# An antibody Fv against a HEAT-repeat protein from Methanococcales

The starting design was an antibody Fv, a pair of heavy-chain and light-chain variable domains, for which modelling found no reliable placement on the target. That target was a PBS lyase HEAT domain repeat-containing protein from Methanococcales, possibly a single domain of it.

Target sequence: MNYKKMFRLGNRSKLKALKEIYNKDVDEILELEILEDVFTLVRETKEKDLEDIIYEFQTFDPKNREIIALGIKIIGKVGEKYVEEVYNYIPFLIKSLDSEFEVIRYASAEALAKIPSKLTIYAYPKLIKNMDNKVYADALVSLIFKAENKEAILLELYKNFDSFYSLYVLKKIAEIDKNLVYDFIPLVLKHINKEEAKEFLRYLKGYDDKV

Starting design: VH: DVQLQESGPSLVKPSQTLSLTCSVTGDSRSSYRVSWIRKFPGNRLEYMGYVRYRGSTYYNPSLKSRISITRDTSKNQYYLDLNSVTTEDTATYYCANGGLDYWGQGTLVTVSA VL: DIVLTQSPATLSVTPGNSVSLSCRASQSVGYGLHWYQQKSHESPRLLIKFAFESLSGIPSRFSGSGSGTDFTLSINSVETEDFGMYFCQQSKSKVYTFGGGTKLEIK

Predicted complex (target, then binder):
Amino acid sequence: MNYKKMFRLGNRSKLKALKEIYNKDVDEILELEILEDVFTLVRETKEKDLEDIIYEFQTFDPKNREIIALGIKIIGKVGEKYVEEVYNYIPFLIKSLDSEFEVIRYASAEALAKIPSKLTIYAYPKLIKNMDNKVYADALVSLIFKAENKEAILLELYKNFDSFYSLYVLKKIAEIDKNLVYDFIPLVLKHINKEEAKEFLRYLKGYDDKV
Amino acid sequence: DVQLQESGPSLVKPSQTLSLTCSVTGDSRSSYRVSWIRKFPGNRLEYMGYVRYRGSTYYNPSLKSRISITRDTSKNQYYLDLNSVTTEDTATYYCANGGLDYWGQGTLVTVSA
Amino acid sequence: DIVLTQSPATLSVTPGNSVSLSCRASQSVGYGLHWYQQKSHESPRLLIKFAFESLSGIPSRFSGSGSGTDFTLSINSVETEDFGMYFCQQSKSKVYTFGGGTKLEIK
Repeated sequence: MNYKKMFRLGNRSKLKALKEIYNKDVDEILELEILEDVFTLVRETKEKDLEDIIYEFQTFDPKNREIIALGIKIIGKVGEKYVEEVYNYIPFLIKSLDSEFEVIRYASAEALAKIPSKLTIYAYPKLIKNMDNKVYADALVSLIFKAENKEAILLELYKNFDSFYSLYVLKKIAEIDKNLVYDFIPLVLKHINKEEAKEFLRYLKGYDDKV
Repeated sequence: DVQLQESGPSLVKPSQTLSLTCSVTGDSRSSYRVSWIRKFPGNRLEYMGYVRYRGSTYYNPSLKSRISITRDTSKNQYYLDLNSVTTEDTATYYCANGGLDYWGQGTLVTVSA
Repeated sequence: DIVLTQSPATLSVTPGNSVSLSCRASQSVGYGLHWYQQKSHESPRLLIKFAFESLSGIPSRFSGSGSGTDFTLSINSVETEDFGMYFCQQSKSKVYTFGGGTKLEIK
């Protein structure tokens, strides 16, 4: 299959190519020497085009966003195993968390979570501001795991401890190291009417270790 | 934990082909891509190219007409051939993994009449 | 090719003092700049990858900073085992290139 040729055709061909590439093993993807072409496609595809601007006329297929998201997923899949092959794309992934389109933001958060680079940690402020989304919460946990100095991230989480997944994230951090979360106990007590808060406190005291 | 080791002749005559072997042991993830780098007298380093596990290659354009990098995955060995050498190809030759975080010990190759 | 210019070419320092080594790229390499140490008769040793990411086992006195075209390797409180050559290398382009090196020597 000549994927570089397919990238020069219409959106249906681009998506077909990206789906086939995504389903390959990482080593096969790298042997195709296609990753720069995938990134170029992602970067050059507009999230909105002229049709989105006049979109009240209800005619069109949002394949552009799917192309971008799937290209980002390919980058994340390769980067999980071979960070050196994708590290130049990491700043673009962090910027893509600002997309107004959910499918692009979630693909970027998942990719950043998978890539074992400390550069990905700089995404944490953008992830924290909207932890009503489990994808962002899981990505934030992954970034905290990667960080050597977790203090800045934990402080930002403390300041923004009113999101839907705040207790979930805190529990995941405690599973890494209980010592990281003791300063949160006053905040958790403010939510003591929630079962998740009670479970968290029991976990810290060791009452739930075996449940 | 990967270990790489270069082997081959230390002296090659001008116009001949320089042929080196890189033997790789340890973590198989390190054999994904093997690079060749050389260091000239005077501390100048030059990236020569790589071969991936499945055989795709990249060569520095400055060497493209003279270089070949191949592998034998059954032996976990990677080979450098540099054709038509001159005294300017005298250097210490290294193999390294794709991330360049594991290097062989290097082998000095002198090109002399 | 992306040219990497290291300065100074030689840096003389008394152990215990701190130093900064410079690497400047002819065009932006983003964060794709890496630092190596090479002592006499040894292979290059990767210290810092992606401008600031220290490898496991590298002493904390080594740190990297910068992005784009201007990069710095800092060594706080130089120790006698730190003397040798230091190279930067970029990986923004497939044609990886190295700087000319900085020799760190005892004053």

All structures and binding effects described here came from calculation rather than experiment. Each mutant was made from the current lead, the best design up to that point, and compared with it. Residues are numbered sequentially along each chain, without a standard antibody scheme.

## Heavy-chain Tyr50Asp + light-chain Ser91Lys

Heavy-chain Tyr50Asp + light-chain Ser91Lys came out behind the starting design in the prediction. The edits put an acid in place of an aromatic ring in CDR-H2 and a long, basic side chain into CDR-L3. Neither design had a dependable pose, so contacts could not explain the result.

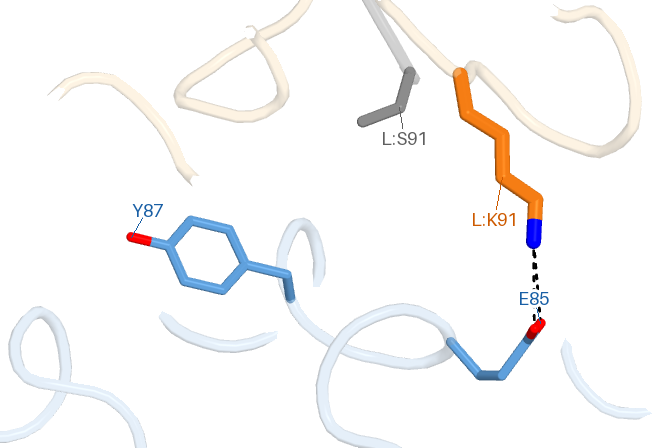
Light-chain Ser91Lys with target Glu85 and Tyr87, showing the old side chain in gray, the new one in orange and target residues in blue. The close-ups each come from a single predicted structure, whose polar contacts are dashed; the description keeps to bonds found in a majority of the models.

## Light-chain Tyr31Val

Computed binding went down with light-chain Tyr31Val. Valine removed a broad ring and a hydroxyl from CDR-L1, but with the placement still uncertain, no particular lost interaction could be identified.

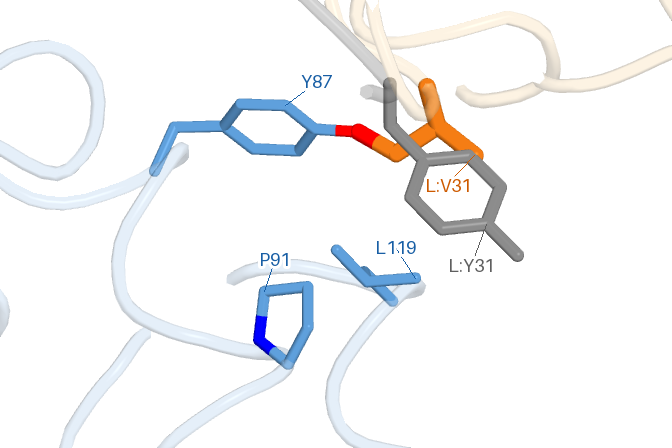
Light-chain Tyr31Val with target Tyr87, Pro91 and Leu119.

## Heavy-chain Ser56Asp + light-chain Ser91Thr

The mutant carrying heavy-chain Ser56Asp + light-chain Ser91Thr ranked lower. It added a negative charge to CDR-H2 and a branching methyl group to CDR-L3. The pose remained unresolved, and the two effects could not be separated.

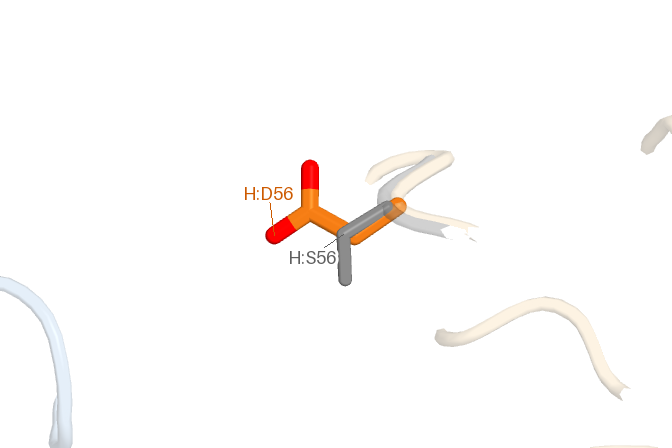
Heavy-chain Ser56Asp, with the old binder laid onto the new pose and no target residue near enough to draw.

## Heavy-chain Tyr50Ile + light-chain Phe52Tyr

Heavy-chain Tyr50Ile + light-chain Phe52Tyr was predicted to diminish binding. CDR-H2 exchanged a ring for a branched aliphatic group, while CDR-L2 gained a hydroxyl, and no credible interface emerged. Both replacements of heavy-chain Tyr50 had now fallen behind, though each came with a second edit.

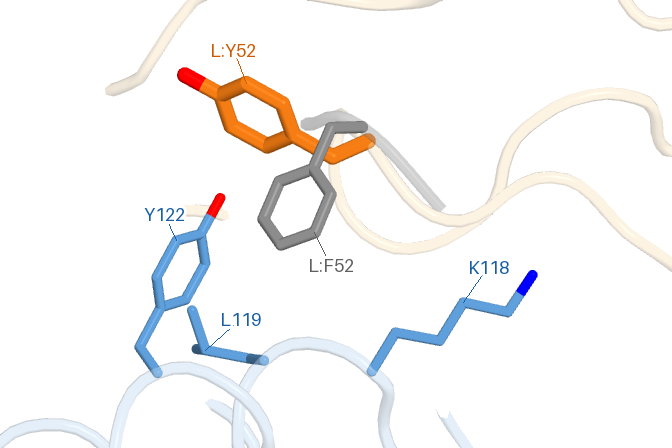
Light-chain Phe52Tyr with target Lys118, Leu119 and Tyr122.

## Heavy-chain Tyr53Phe

With heavy-chain Tyr53Phe, the design came out behind in the prediction. This CDR-H2 edit removed only a hydroxyl, and the uncertain models could not show whether that group had a partner on the target.

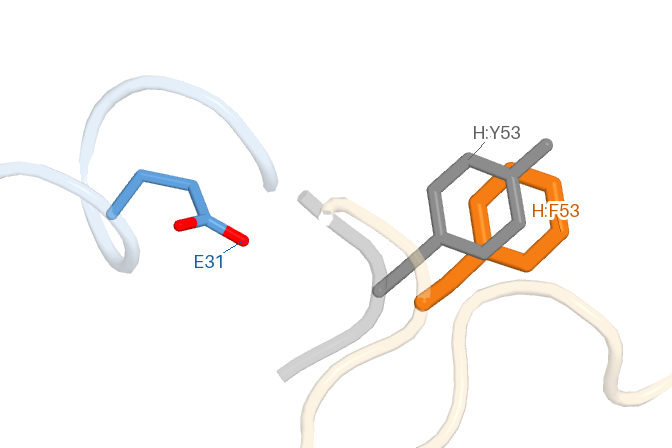
Heavy-chain Tyr53Phe with target Glu31.

## Light-chain Val29Tyr + Ser91Pro

Light-chain Val29Tyr + Ser91Pro ranked below the current lead. Tyrosine added bulk to CDR-L1, and proline restricted the backbone of CDR-L3. Either could have altered a loop's shape, but there was no trustworthy pose in which to check.

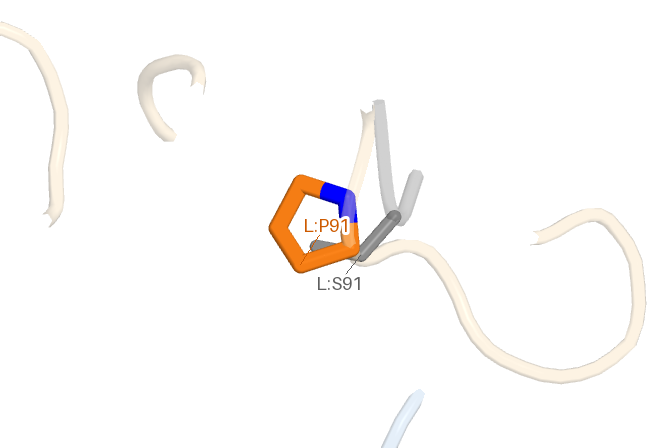
Light-chain Ser91Pro, with the old binder laid onto the new pose and no target residue within drawing range.

## Light-chain Val29Tyr

On its own, light-chain Val29Tyr also lowered computed binding, so the proline was not needed for a setback. This CDR-L1 position often points inward to support the loop, where a large ring might fit poorly. The unsettled pose offered no evidence either way.

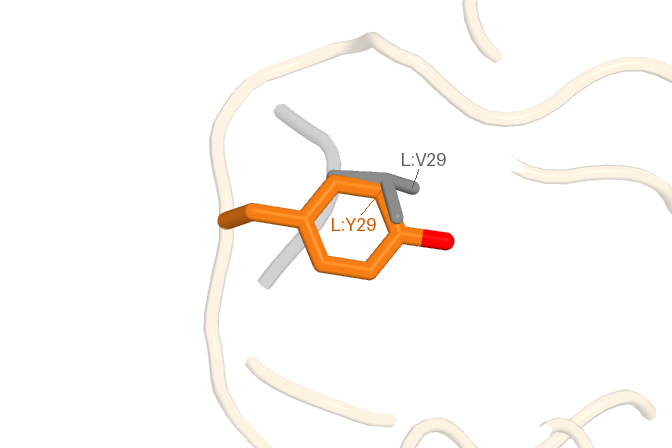
Light-chain Val29Tyr, with no target residue close enough to draw.

## Light-chain Phe52Met

Light-chain Phe52Met was predicted to diminish binding. Methionine kept this CDR-L2 position hydrophobic but traded a rigid ring for a flexible chain. The Fv still lacked a reliable placement, and the starting design remained the current lead.

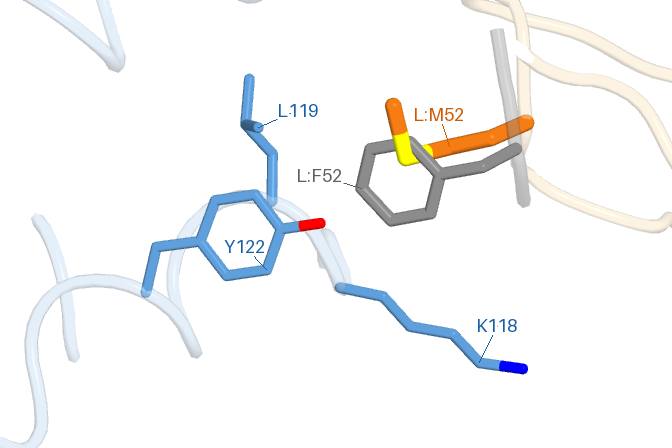
Light-chain Phe52Met with target Lys118, Leu119 and Tyr122.

## Heavy-chain Leu100Met

Heavy-chain Leu100Met came out far ahead in the prediction and became the current lead. The Fv now had a pose from which contacts could be read, yet Met100 itself, in CDR-H3, made no consistent contact with the target. The benefit was therefore probably indirect. An unbranched, flexible side chain may have settled this short loop or its fit against the light chain, although the contacts did not establish a mechanism.

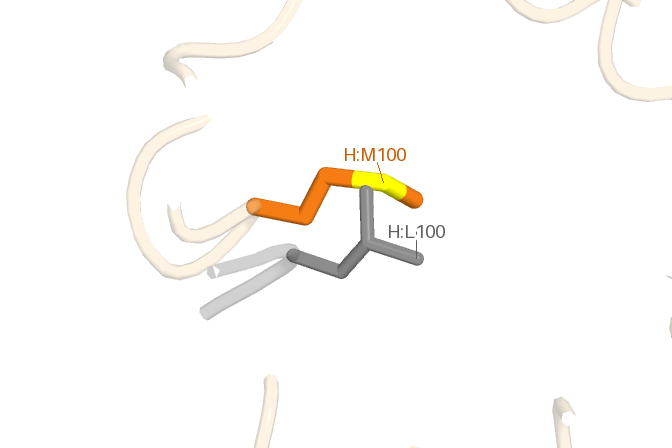
Heavy-chain Leu100Met, with no target residue near enough to be shown.

## Heavy-chain Arg52Tyr

Computed binding fell with heavy-chain Arg52Tyr, and the edit was dropped. In the current lead, this CDR-H2 arginine lay against target Glu31 and formed a salt bridge with target Glu85. Tyrosine rested on target Leu30 and Glu31 but could not supply the charge.

Nearby, heavy-chain Arg54 lost its salt bridge to target Asp25, while heavy-chain Tyr50 gained a hydrogen bond to target Glu33. On so acidic a surface, the new contacts apparently did not make up for the lost ion pairs.

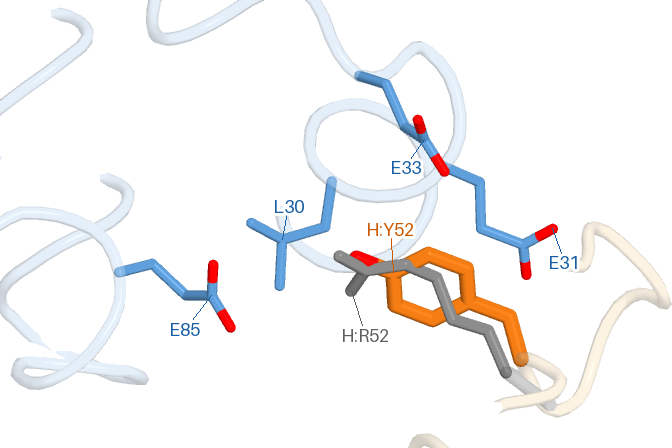
Heavy-chain Arg52Tyr with target Leu30, Glu31, Glu33 and Glu85.

## Heavy-chain Gly55Ala

The heavy-chain Gly55Ala mutant ranked lower and was set aside. Both glycine and alanine only grazed target Glu31, but the neighbouring heavy-chain Ser56 lost its backbone hydrogen bond to that glutamate. Glycine allows backbone angles that are costly for other residues, so the added methyl may have distorted this CDR-H2 turn.

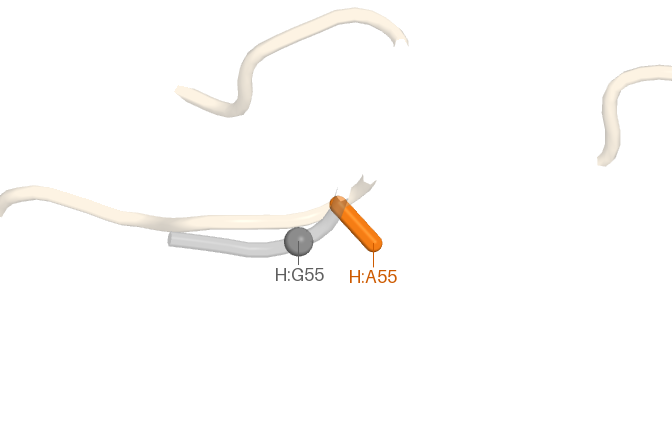
Heavy-chain Gly55Ala, with no target residue close enough to appear.

## Heavy-chain Ser56Ala

Heavy-chain Ser56Ala was predicted to boost binding and was carried forward. Serine had hydrogen-bonded to target Glu31 through both backbone and side chain. Alanine kept the backbone bond and nestled against the glutamate instead of offering a hydroxyl.

Elsewhere, heavy-chain Tyr50 gained a hydrogen bond and close contact with target Glu33, and the backbone of light-chain Ser91 bonded to target Asn88. Light-chain Tyr31 lost contact with target Tyr87. The smaller side chain may have let the whole Fv seat itself more favorably.

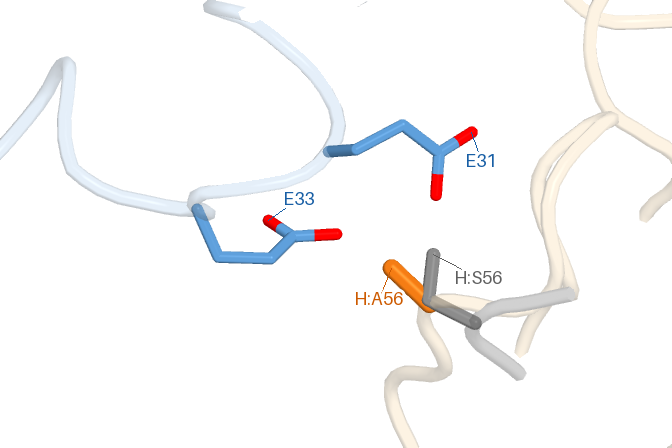
Heavy-chain Ser56Ala with target Glu31 and Glu33.

## Heavy-chain Arg29Glu + Arg33Lys

Computed binding went up with heavy-chain Arg29Glu + Arg33Lys, making this CDR-H1 mutant the current lead. Arg29 had only brushed target Tyr82, whereas Glu29 lay against target Lys81. Lys33 preserved the salt bridge that Arg33 had made with target Glu85. Placing an acid beside a target lysine was a plausible source of the gain, but neither edit was tested alone.

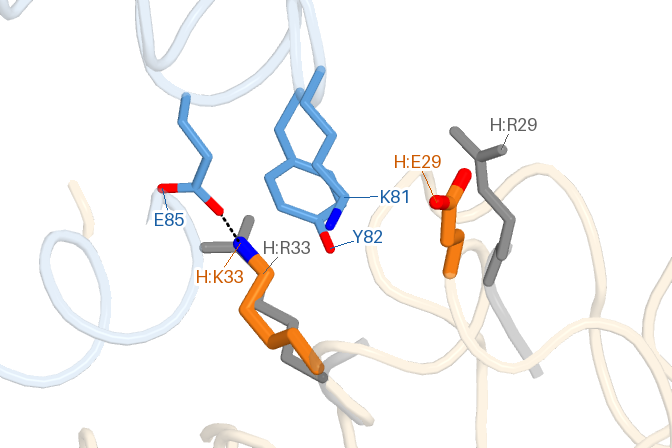
Heavy-chain Arg29Glu + Arg33Lys with target Lys81, Tyr82 and Glu85.

## Heavy-chain Arg52Ala + Gly99His

Heavy-chain Arg52Ala + Gly99His came out far behind in the prediction, and the mutant no longer had a dependable pose. By this stage Arg52 formed salt bridges with target Glu33 and Glu85, hydrogen-bonded to the backbone of target Leu30, and lay along Leu30, Glu31 and Glu33. Gly99, in CDR-H3, had only skimmed target Glu84.

Alanine has neither the reach nor the charge of arginine, and its cost would be consistent with the Arg52Tyr result. Histidine could also have crowded CDR-H3, so the loss could not be assigned to one edit. Both were discarded.

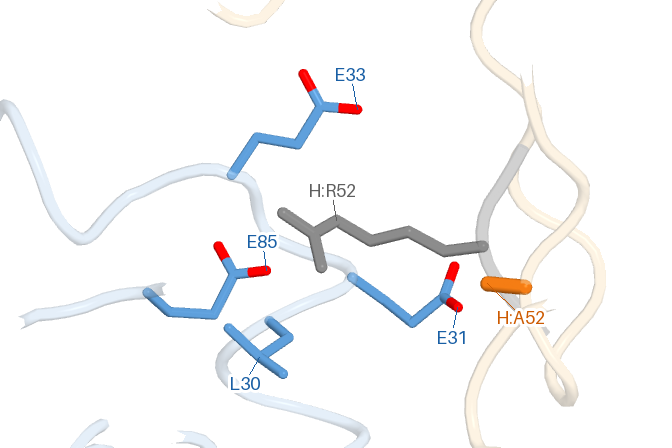
Heavy-chain Arg52Ala with target Leu30, Glu31, Glu33 and Glu85.

## Heavy-chain Tyr53Arg + light-chain Lys92Tyr

The heavy-chain Tyr53Arg + light-chain Lys92Tyr mutant ranked higher, and both edits were kept. Before and after, heavy-chain position 53 bonded through its backbone to target Glu31, and light-chain position 92, in CDR-L3, did the same with target Asn88. These unchanged contacts did not explain the gain. Extra positive charge near the acidic patch may have helped, but the two contributions were not separated.

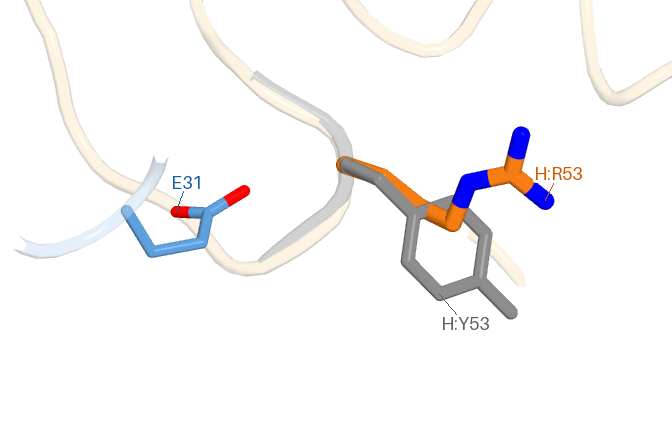
Heavy-chain Tyr53Arg with target Glu31.

## The resulting design

This last mutant was the best overall, ranking far above the start with a confidently predicted interface. It carried heavy-chain Arg29Glu + Arg33Lys + Tyr53Arg + Ser56Ala + Leu100Met and light-chain Lys92Tyr.

Final design: VH: DVQLQESGPSLVKPSQTLSLTCSVTGDSESSYKVSWIRKFPGNRLEYMGYVRRRGATYYNPSLKSRISITRDTSKNQYYLDLNSVTTEDTATYYCANGGMDYWGQGTLVTVSA VL: DIVLTQSPATLSVTPGNSVSLSCRASQSVGYGLHWYQQKSHESPRLLIKFAFESLSGIPSRFSGSGSGTDFTLSINSVETEDFGMYFCQQSYSKVYTFGGGTKLEIK

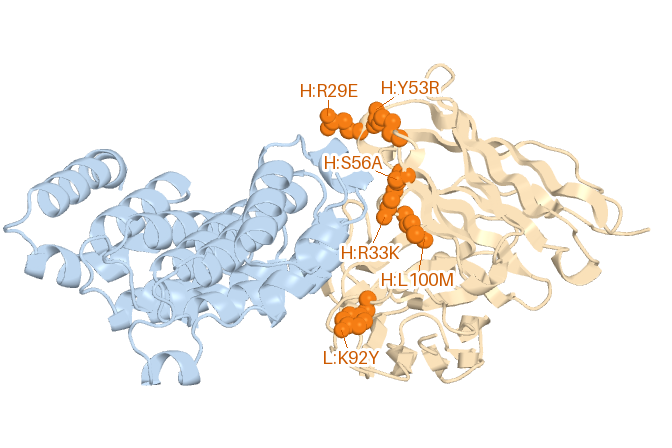
The whole final complex, with the target in pale blue, the binder in pale orange and side chains that differ from the start as orange spheres.

## What the target wants from a binder

The predictions favored basic side chains facing the target's acidic patch. Heavy-chain Arg52 bridged target Glu33 and Glu85, supported by heavy-chain Lys33 at Glu85, heavy-chain Arg54 at Asp25 and light-chain Lys94 at Glu33. Target Lys81 suited the opposite charge, forming a salt bridge with heavy-chain Glu29 in the final model.

Target Glu31, on a helix, accepted backbone hydrogen bonds from heavy-chain residues 53 to 56, with glycine favored at 55 and alanine at 56. The backbone of light-chain residues 91 and 92 similarly engaged target Asn88.

Aromatic side chains supplied much of the remaining surface. Heavy-chain Tyr32 lay against target Leu30 and Tyr82 and hydrogen-bonded to Glu84 and Glu85, while heavy-chain Tyr50 bonded to Glu33. Light-chain Tyr31, Phe50 and Phe52 together covered target Glu84, Tyr87, Lys118, Leu119 and Tyr122. Beside them, light-chain Glu53 hydrogen-bonded to target Tyr87, Ser117 and the Lys118 backbone.

The predictions favored methionine over leucine at heavy-chain 100, despite its lack of steady target contact. They argued against removing the charge of heavy-chain Arg52 or enlarging heavy-chain Gly55. More tentatively, since those edits were judged without a reliable pose, they also disfavored a bulky residue at light-chain 29 and loss of the rings at light-chain 31 and 52.